# Tuning a nanobody against a PhoU domain protein

The target is a PhoU domain-containing protein from Chloroflexota: MSEIALLRQQIEFELVAMRRGLTGLASGRARHDFIHASMSRIGTCQDHLAHHLGDNTATMMVCQIYIDTMEQVLPQE

The starting binder is a nanobody: DVQLQASGGGSVQAGGSLRLSCVASQNLSDFAIVGWYRQVPGSQRERVALIYKNGSALAGSVEGRFTISRDNAKNSIYLQMNNLKPEDSAVYYCRAVAGGSYWGQGTQVTVSS

Predicted starting complex, target first:
């Protein structure tokens, strides 16, 4: 699997985890810290993608993964 | 309920410029992604330009010619279109994404050679 494919997979993993984790956290600092940590890791992956592909392409990829992950009908459990 | 109102379309000669505007009924900070798509009859809507957090991205076909921006104080998203070509003719739609997507009505852009 290419380095680009691994970075895309990691971003998707973080977004899936964030979507699932938000349903399990009521509110408060734990939820806030979880969201911040997940978004920071996605940001790191995006920076690495940009190093390989340029800022424009990396941003477009992250947007598409976000849309595909967060707007999906929930997957079969 | 989010409403998006797109405007600024029209007819222009090739090489010309247009500026599209999209006004949202609530704060733009509520959306993770905002941007513009376009559609030619018989085709699916295609991405033109998106803003995500601290960055923006343009489709390859418009890179260097179009610029996307937003003004959070006016709840508005803009698309500056320069050096327009006949192939840019389409209905342009704004989109705002949070848990789901919200779409504007569209504004027609027609570029004649």
């Amino acid at each position: 699997m290419s380095e680009i494919a691994l970075l895309r997979q990691q971003i998707e993993f973080e977004l899936v985890a964030m979507r699932r984790g938000l349903t399990g956290l009521a509110s408060g600092r734990a939820r806030h810290d979880f969201i911040h940590a997940s978004m920071s890791r996605i940001g790191t992956c995006q920076d690495h993608l940009a190093h390989h592909l340029g800022d424009n392409t990396a941003t477009m990829m992250v947007c598409q993964i976000y849309i595909d992950t967060m707007e999906q009908v929930l997957p079969q459990e | 309920d989010v409403q998006l109102q797109a405007s600024g379309g029209g007819s222009v000669q090739a090489g010309g410029s247009l500026r599209l505007s999209c006004v949202a009924s609530q704060n733009l900070s509520d959306f993770a992604i905002v941007g513009w798509y376009r559609q030619v009859p018989g085709s699916q809507r295609e991405r033109v330009a998106l803003i995500y957090k601290n960055g923006s991205a343009l489709a390859g076909s418009v890179e260097g010619r179009f610029t996307i921006s937003r003004d959070n104080a006016k709840n508005s998203i803009y698309l500056q279109m320069n050096n327009l070509k006949p192939e840019d003719s389409a209905v342009y739609y704004c989109r705002a994404v949070a848990g789901g997507s919200y779409w504007g009505q569209g504004t027609q852009v027609t570029v004649s050679s």

The site is a helical face of the target, with hydrophobic residues such as Met39, Met60, Cys63, Tyr66 and Ile67 lying beside polar ones such as Gln46, Asn56 and Glu71. The nanobody meets it with three loops, CDR1 to CDR3, and one framework residue. Numbering runs sequentially along each chain and follows no antibody scheme.

Every structure and outcome here is a computed view of the interface, and none is a laboratory measurement. Each mutant is made from, and compared with, the parent: the best design so far.

## CDR2 and CDR3 on the helical face

The first mutant combines S56A and V97F. Binder Ser56 only grazes target Asn56 and Thr59, while binder Val97 rests on target Ile67. Does the pair strengthen binding?

Result: No, predicted binding gets weaker, and the parent stays. The new phenylalanine reaches target Tyr66, Ile67 and Glu71, and binder Tyr52 gains contacts, but binder Ile33, Arg47 and Leu50 each lose one. The bulky ring may unsettle its neighbours.

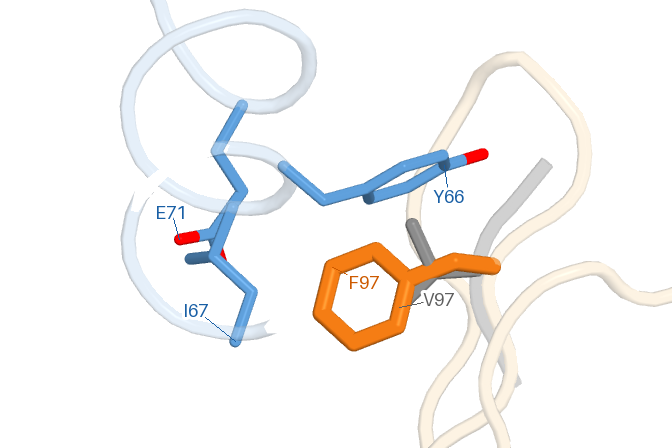
V97F near target Tyr66, Ile67 and Glu71, with the old side chain gray, the new one orange and target residues blue. Only one of the repeated predictions is pictured each time, with dashes for its possible hydrogen bonds; a bond that most other predictions lack is treated as absent in the text.

Next, S56Y enlarges that same lightly touching serine, and S101A replaces binder Ser101, which hydrogen-bonds to target Glu71 through both backbone and side chain. Does the binder now bind more or less avidly?

Result: Less avidly, the prediction suggests. The nanobody adopts a different pose, with the tyrosine on target Met39 and the alanine faintly touching Met60. Either the added bulk or the missing hydroxyl could be responsible.

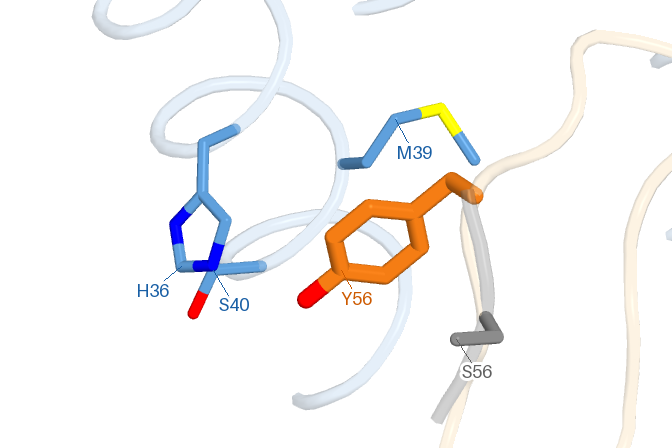
S56Y beside target His36, Met39 and Ser40.

Y52T shrinks binder Tyr52, which lies against target Val62 and Cys63. Is this mutant worth pursuing?

Result: Yes, it is predicted to bind better and becomes the parent. The threonine only brushes target Gln46 and Cys63, but binder Val97 and the Ala98 backbone now engage target Tyr66. Binder Leu50 and Ser101 each lose a contact. Removing the ring probably lets the nanobody settle more comfortably.

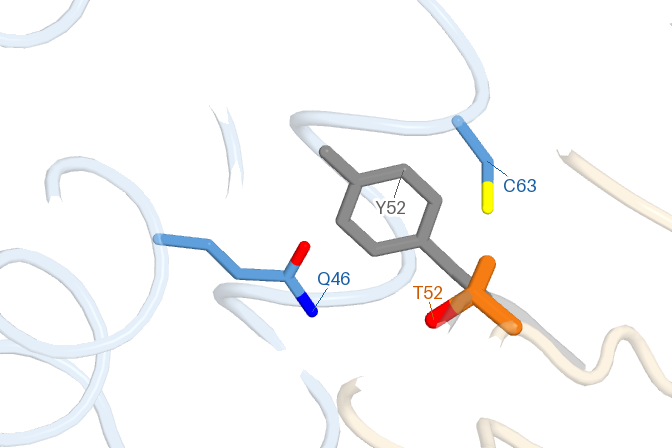
Y52T near target Gln46 and Cys63.

N54R replaces binder Asn54, which skims target Met39, Gly43 and Gln46, and it comes with S56A, still at the fringe of target Asn56 and Thr59. Does this mutant outperform the parent?

Result: Yes, it outperforms in the prediction, and both mutations carry forward. The arginine lies over target Gly43, hydrogen-bonds to Gln46 and forms a salt bridge with Asp47. Binder Leu50 and Ser101 recover their lost contacts. The long, positive side chain is the likelier contributor, since the alanine adds no contact, but neither is tested alone.

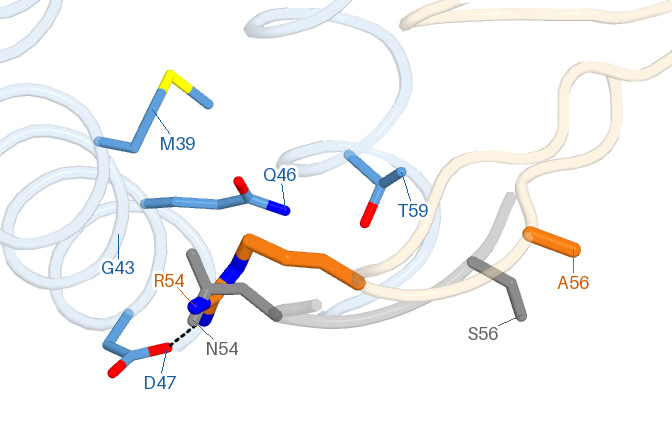
N54R and S56A with target Met39, Gly43, Gln46, Asp47 and Thr59.

A59F and A98I enlarge two binder alanines. In this parent, the first lightly touches target Met60 and the second target Tyr66 and Met70. Is binding gained or reduced?

Result: Greatly reduced, as modelled. The pose shifts. The phenylalanine settles on target Met60, but binder Arg47 and Leu50 lose that methionine, and the isoleucine finds no stable partner. The ring may displace residues that already cover this spot.

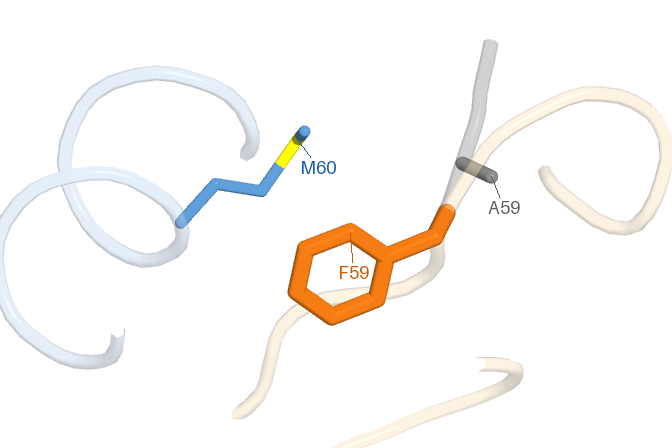
A59F beside target Met60.

R54H replaces the binder arginine that spans target Gly43, Gln46 and Asp47, while A98P changes the binder alanine near target Tyr66 and Met70. Should this pair be avoided?

Result: Yes, predicted binding drops sharply. The histidine makes no lasting contact, the proline just grazes target Glu71, and binder Ser101 loses both hydrogen bonds. Histidine is shorter than arginine and mostly uncharged, and proline restricts the backbone, so both could contribute.

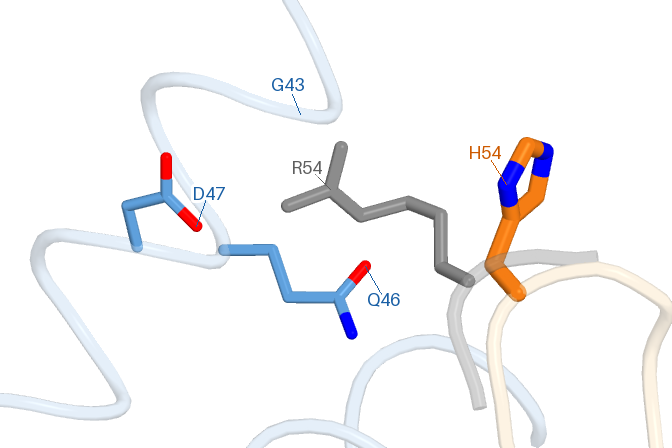
R54H near target Gly43, Gln46 and Asp47.

L50V shortens binder Leu50, which covers target Met60 and Cys63. V97L lengthens binder Val97, which sits on target Tyr66 and Ile67. Do they strengthen binding?

Result: No, binding is expected to weaken. Position 97 keeps both partners, but the valine at 50 no longer reaches target Met60, and binder Ile33 loses target Ile67. New contacts elsewhere apparently do not make up for the thinner hydrophobic cover.

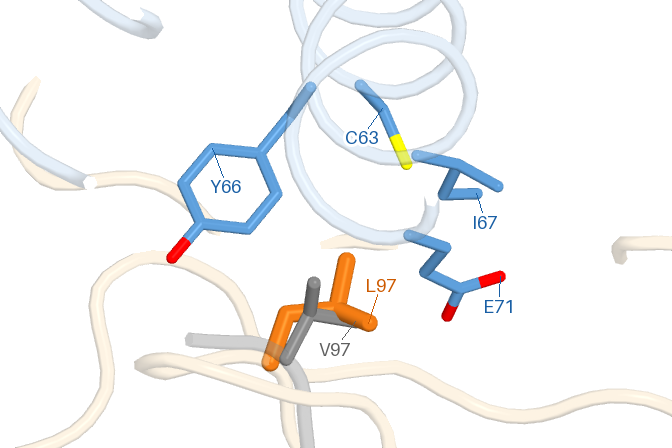
V97L among target Cys63, Tyr66, Ile67 and Glu71.

## Around the target's Cys63 and Tyr66

A32I enlarges binder Ala32, which touches target Tyr66, and T52N replaces binder Thr52, which only just reaches target Cys63. Does the binder then bind more or less avidly?

Result: More avidly, by prediction, making this the new parent. The isoleucine bridges target Met39 and Tyr66. The asparagine rests on target Cys63 and hydrogen-bonds to Gln46, while binder Arg54 trades its own bond to that glutamine for packing. Both mutations seem to match their surroundings, so the credit cannot be divided.

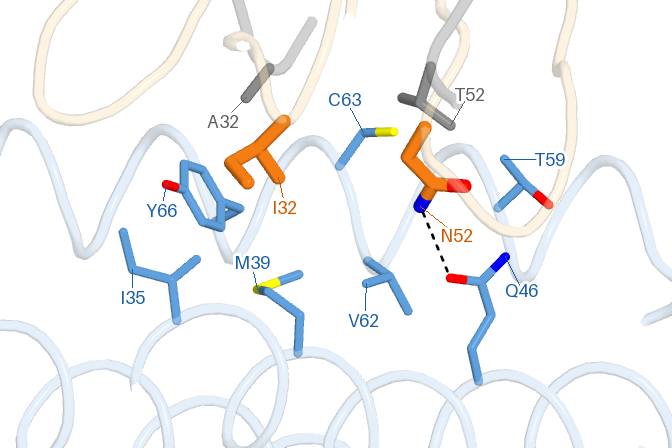
T52N and A32I with target Met39, Gln46, Cys63, Tyr66 and nearby residues.

G99W puts a large ring at binder Gly99, which has only slight contact with target Tyr66 and Met70. Is this mutant worth pursuing?

Result: Not for binding, which is predicted to be about unchanged, so the parent stays. The tryptophan lies against target Met18, Arg19, Leu22 and Met70. Why this extra contact brings no benefit is unclear.

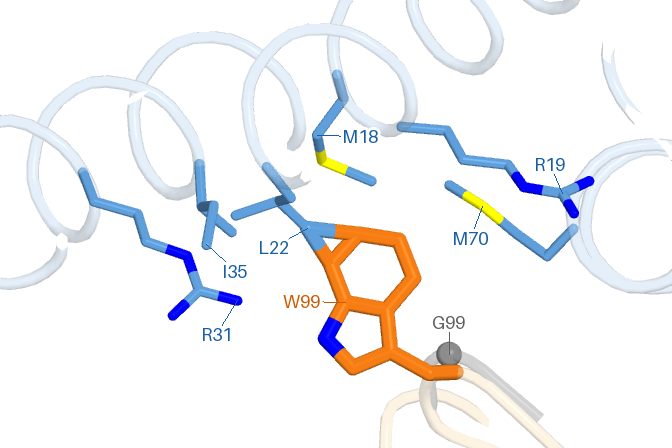
G99W among target Met18, Arg19, Leu22, Arg31, Ile35 and Met70.

N52Q adds one carbon to binder Asn52, the partner of target Gln46 and Cys63. Does this mutant outperform the parent?

Result: No, it is predicted to underperform. The glutamine keeps both interactions and also touches target Thr59, so the contacts do not explain the decline. A longer, more flexible side chain may simply fit this space less well.

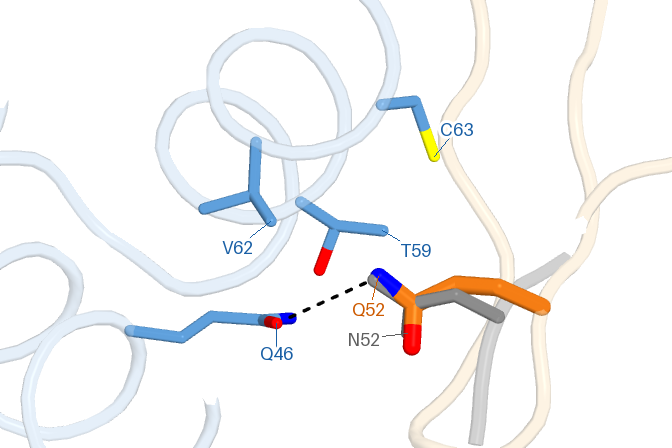
N52Q with target Gln46, Thr59, Val62 and Cys63.

A98I changes binder Ala98, whose backbone hydrogen-bonds to target Tyr66, and S101L replaces the binder serine bonded to target Glu71. Is binding gained or reduced?

Result: Reduced, according to the prediction. The isoleucine only grazes target Tyr66, and the leucine leans on Ile67 and Glu71 without hydrogen bonds. Binder Arg95 and Val97 both lose target Ile67. A hydrocarbon side chain is probably a poor substitute for a hydroxyl beside a carboxylate.

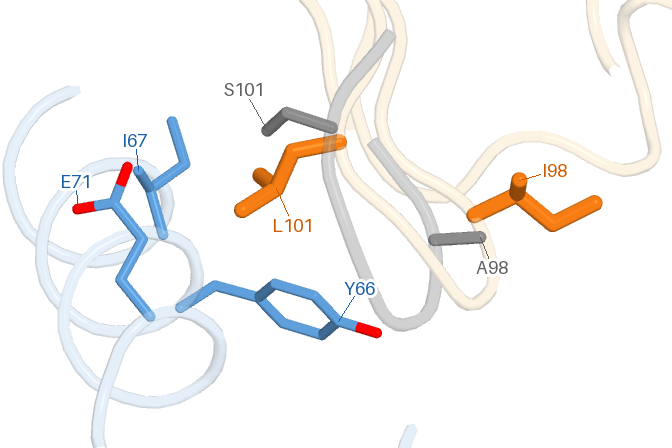
S101L and A98I near target Tyr66, Ile67 and Glu71.

I33V trims binder Ile33, which spans target Cys63, Tyr66 and Ile67. N52L removes the binder amide that meets target Gln46 and Cys63. Should this pair be avoided?

Result: Yes, computed binding drops. The valine keeps all three partners, but the leucine holds only target Cys63, and binder Arg54 also leaves target Gln46. Leucine resembles asparagine in shape but cannot make its hydrogen bond, a plausible cause of the loss.

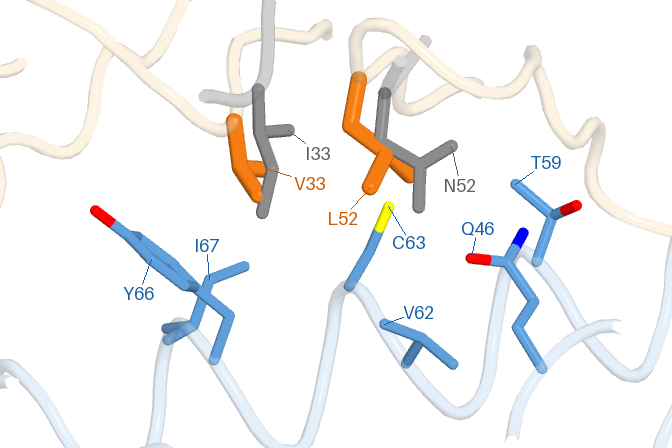
I33V and N52L with target Gln46, Cys63, Tyr66, Ile67 and nearby residues.

## Near the target's Glu71 and Asn56

G100T gives a side chain to binder Gly100, which just brushes target Glu71. Does it strengthen binding?

Result: No, predicted binding stays about the same, and the mutation is not kept. The threonine touches the glutamate just as lightly, suggesting that this position is peripheral.

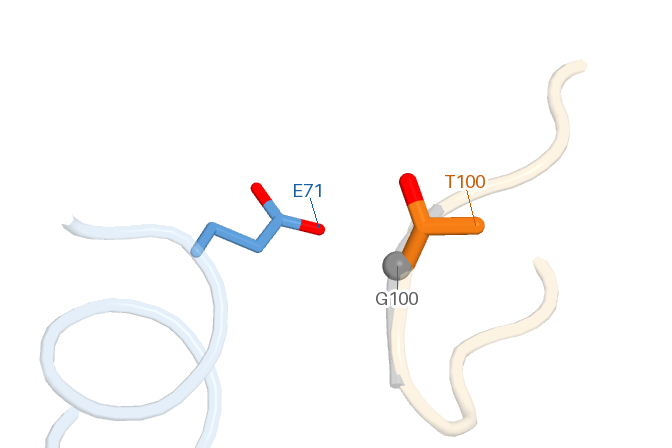
G100T near target Glu71.

A98T and S101L revisit the binder residues that hydrogen-bond to target Tyr66 and Glu71, respectively. Does the binder bind more or less avidly with them?

Result: Less avidly, as modelled. The threonine preserves the backbone bond to target Tyr66, yet the leucine, now against Met70 and Glu71, again makes no hydrogen bonds. Binder Arg95 and Val97 again lose target Ile67. The repetition points toward S101L, although it never appears alone.

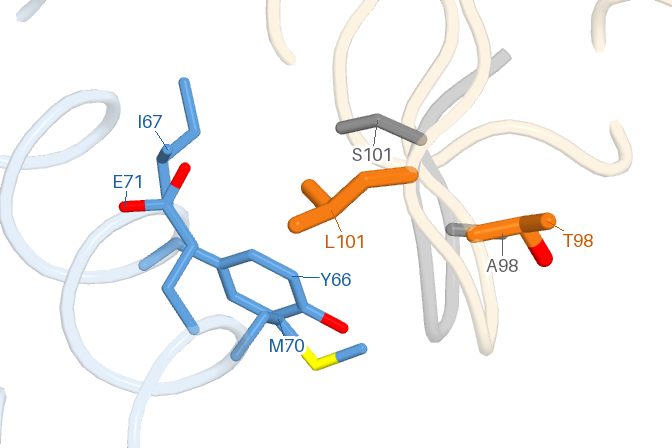
S101L and A98T near target Tyr66, Ile67, Met70 and Glu71.

A57P changes binder Ala57, which nestles against target Asn56, Thr59 and Met60. L58D changes binder Leu58, whose backbone hydrogen-bonds to target Asn56. Is this mutant worth pursuing?

Result: No, it is predicted to bind far worse. Neither new residue keeps a stable contact with the target. Proline may distort this closely fitting stretch of backbone, and the added charge may disturb it further.

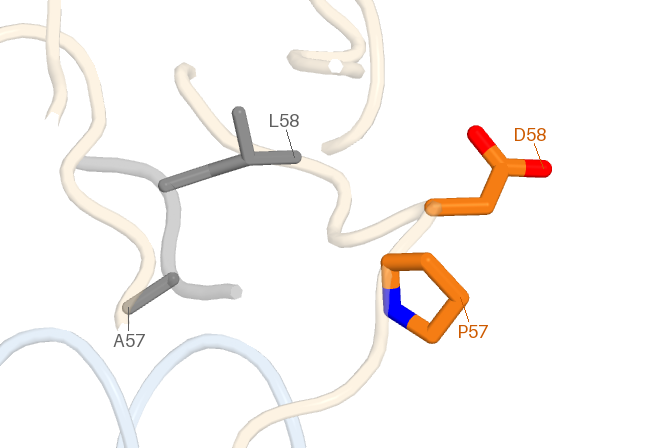
A57P and L58D, with the parent laid onto the mutant's pose.

## From the target's Met39 to Ile67

I32Q makes binder Ile32 polar where it meets target Met39 and Tyr66, and V97L lengthens binder Val97 over target Tyr66 and Ile67. Does this mutant outperform the parent?

Result: No, they are predicted to perform alike, and the parent stays. The glutamine keeps both partners, so reach may matter more than hydrophobicity there. Binder positions 33, 95 and 97 all lose target Ile67, and binder Ala98 loses its hydrogen bond, with surprisingly little effect.

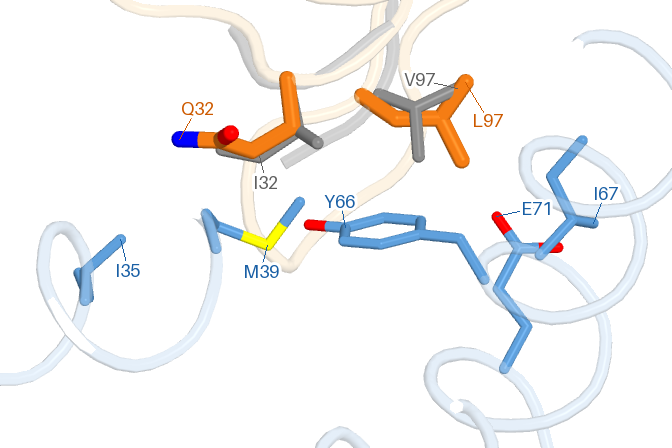
I32Q and V97L with target Ile35, Met39, Tyr66, Ile67 and Glu71.

I33L reshapes the binder isoleucine on target Cys63, Tyr66 and Ile67, while N52Y puts the original tyrosine in place of the binder asparagine at target Gln46 and Cys63. Is binding gained or reduced?

Result: Greatly reduced, in the prediction. The leucine keeps its partners, and the tyrosine spreads over target Met39, Gln46, Val62 and Cys63 but makes no hydrogen bond. Binder Arg54, Val97 and Ser101 each lose a contact. Crowding by the ring would agree with Y52T, though I33L may share the blame.

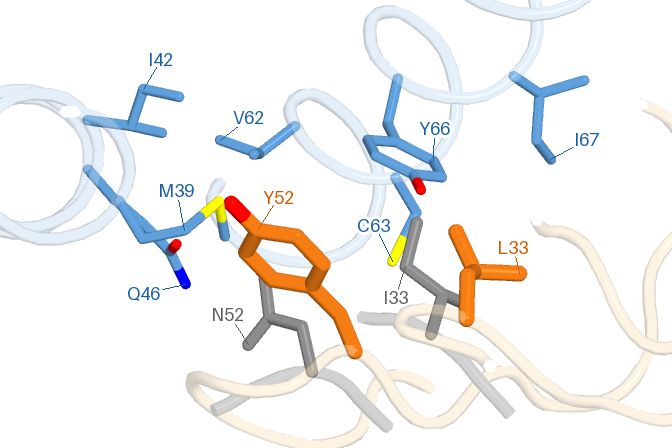
N52Y and I33L with target Met39, Gln46, Val62, Cys63, Tyr66 and nearby residues.

## The whole interface

The best design carries A32I, Y52N, N54R and S56A relative to the start. It has a confidently modelled interface and is predicted to bind far better than the starting nanobody.

Its sequence is: DVQLQASGGGSVQAGGSLRLSCVASQNLSDFIIVGWYRQVPGSQRERVALINKRGAALAGSVEGRFTISRDNAKNSIYLQMNNLKPEDSAVYYCRAVAGGSYWGQGTQVTVSS

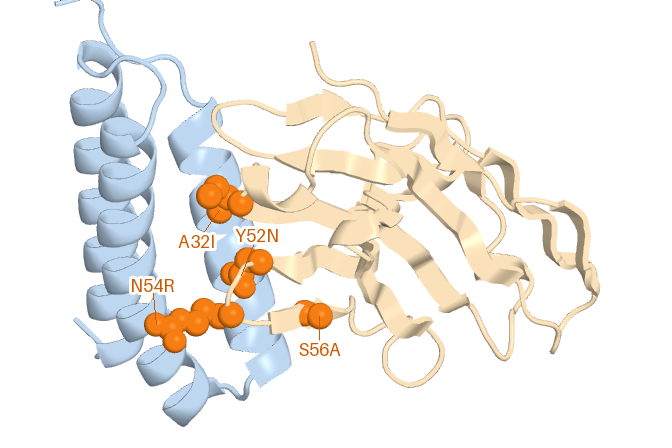
The final complex, with the target pale blue, the binder pale orange and the changed side chains as orange spheres.

The predictions favor moderately sized hydrophobic side chains over the middle of this target. Binder Ile33, Leu50 and Val97 cover target Met60, Cys63, Tyr66 and Ile67, while binder position 32 seems to need enough length, from isoleucine or glutamine, to join target Met39 and Tyr66.

Around that centre they favor well-matched polar partners: a compact asparagine at binder position 52 for target Gln46, arginine at 54 for target Asp47, and Arg95 with Ser101 for target Glu71. Binder Arg47 bonds to target Gln64, though neither it nor Arg95 is varied. Alanines at binder positions 57 and 98 sit where the backbone comes close enough to bond with target Asn56 and Tyr66.

The predictions disfavor tyrosine or glutamine at binder position 52. With less certainty, because these mutations come in pairs, they also disfavor rings at 56, 59 and 97, proline at 57 or 98, shorter side chains at 50 or 54, and loss of the hydroxyl at 101. Added bulk at 99 or 100 brings no predicted gain, and throughout, fit appears to matter more than the amount of contact.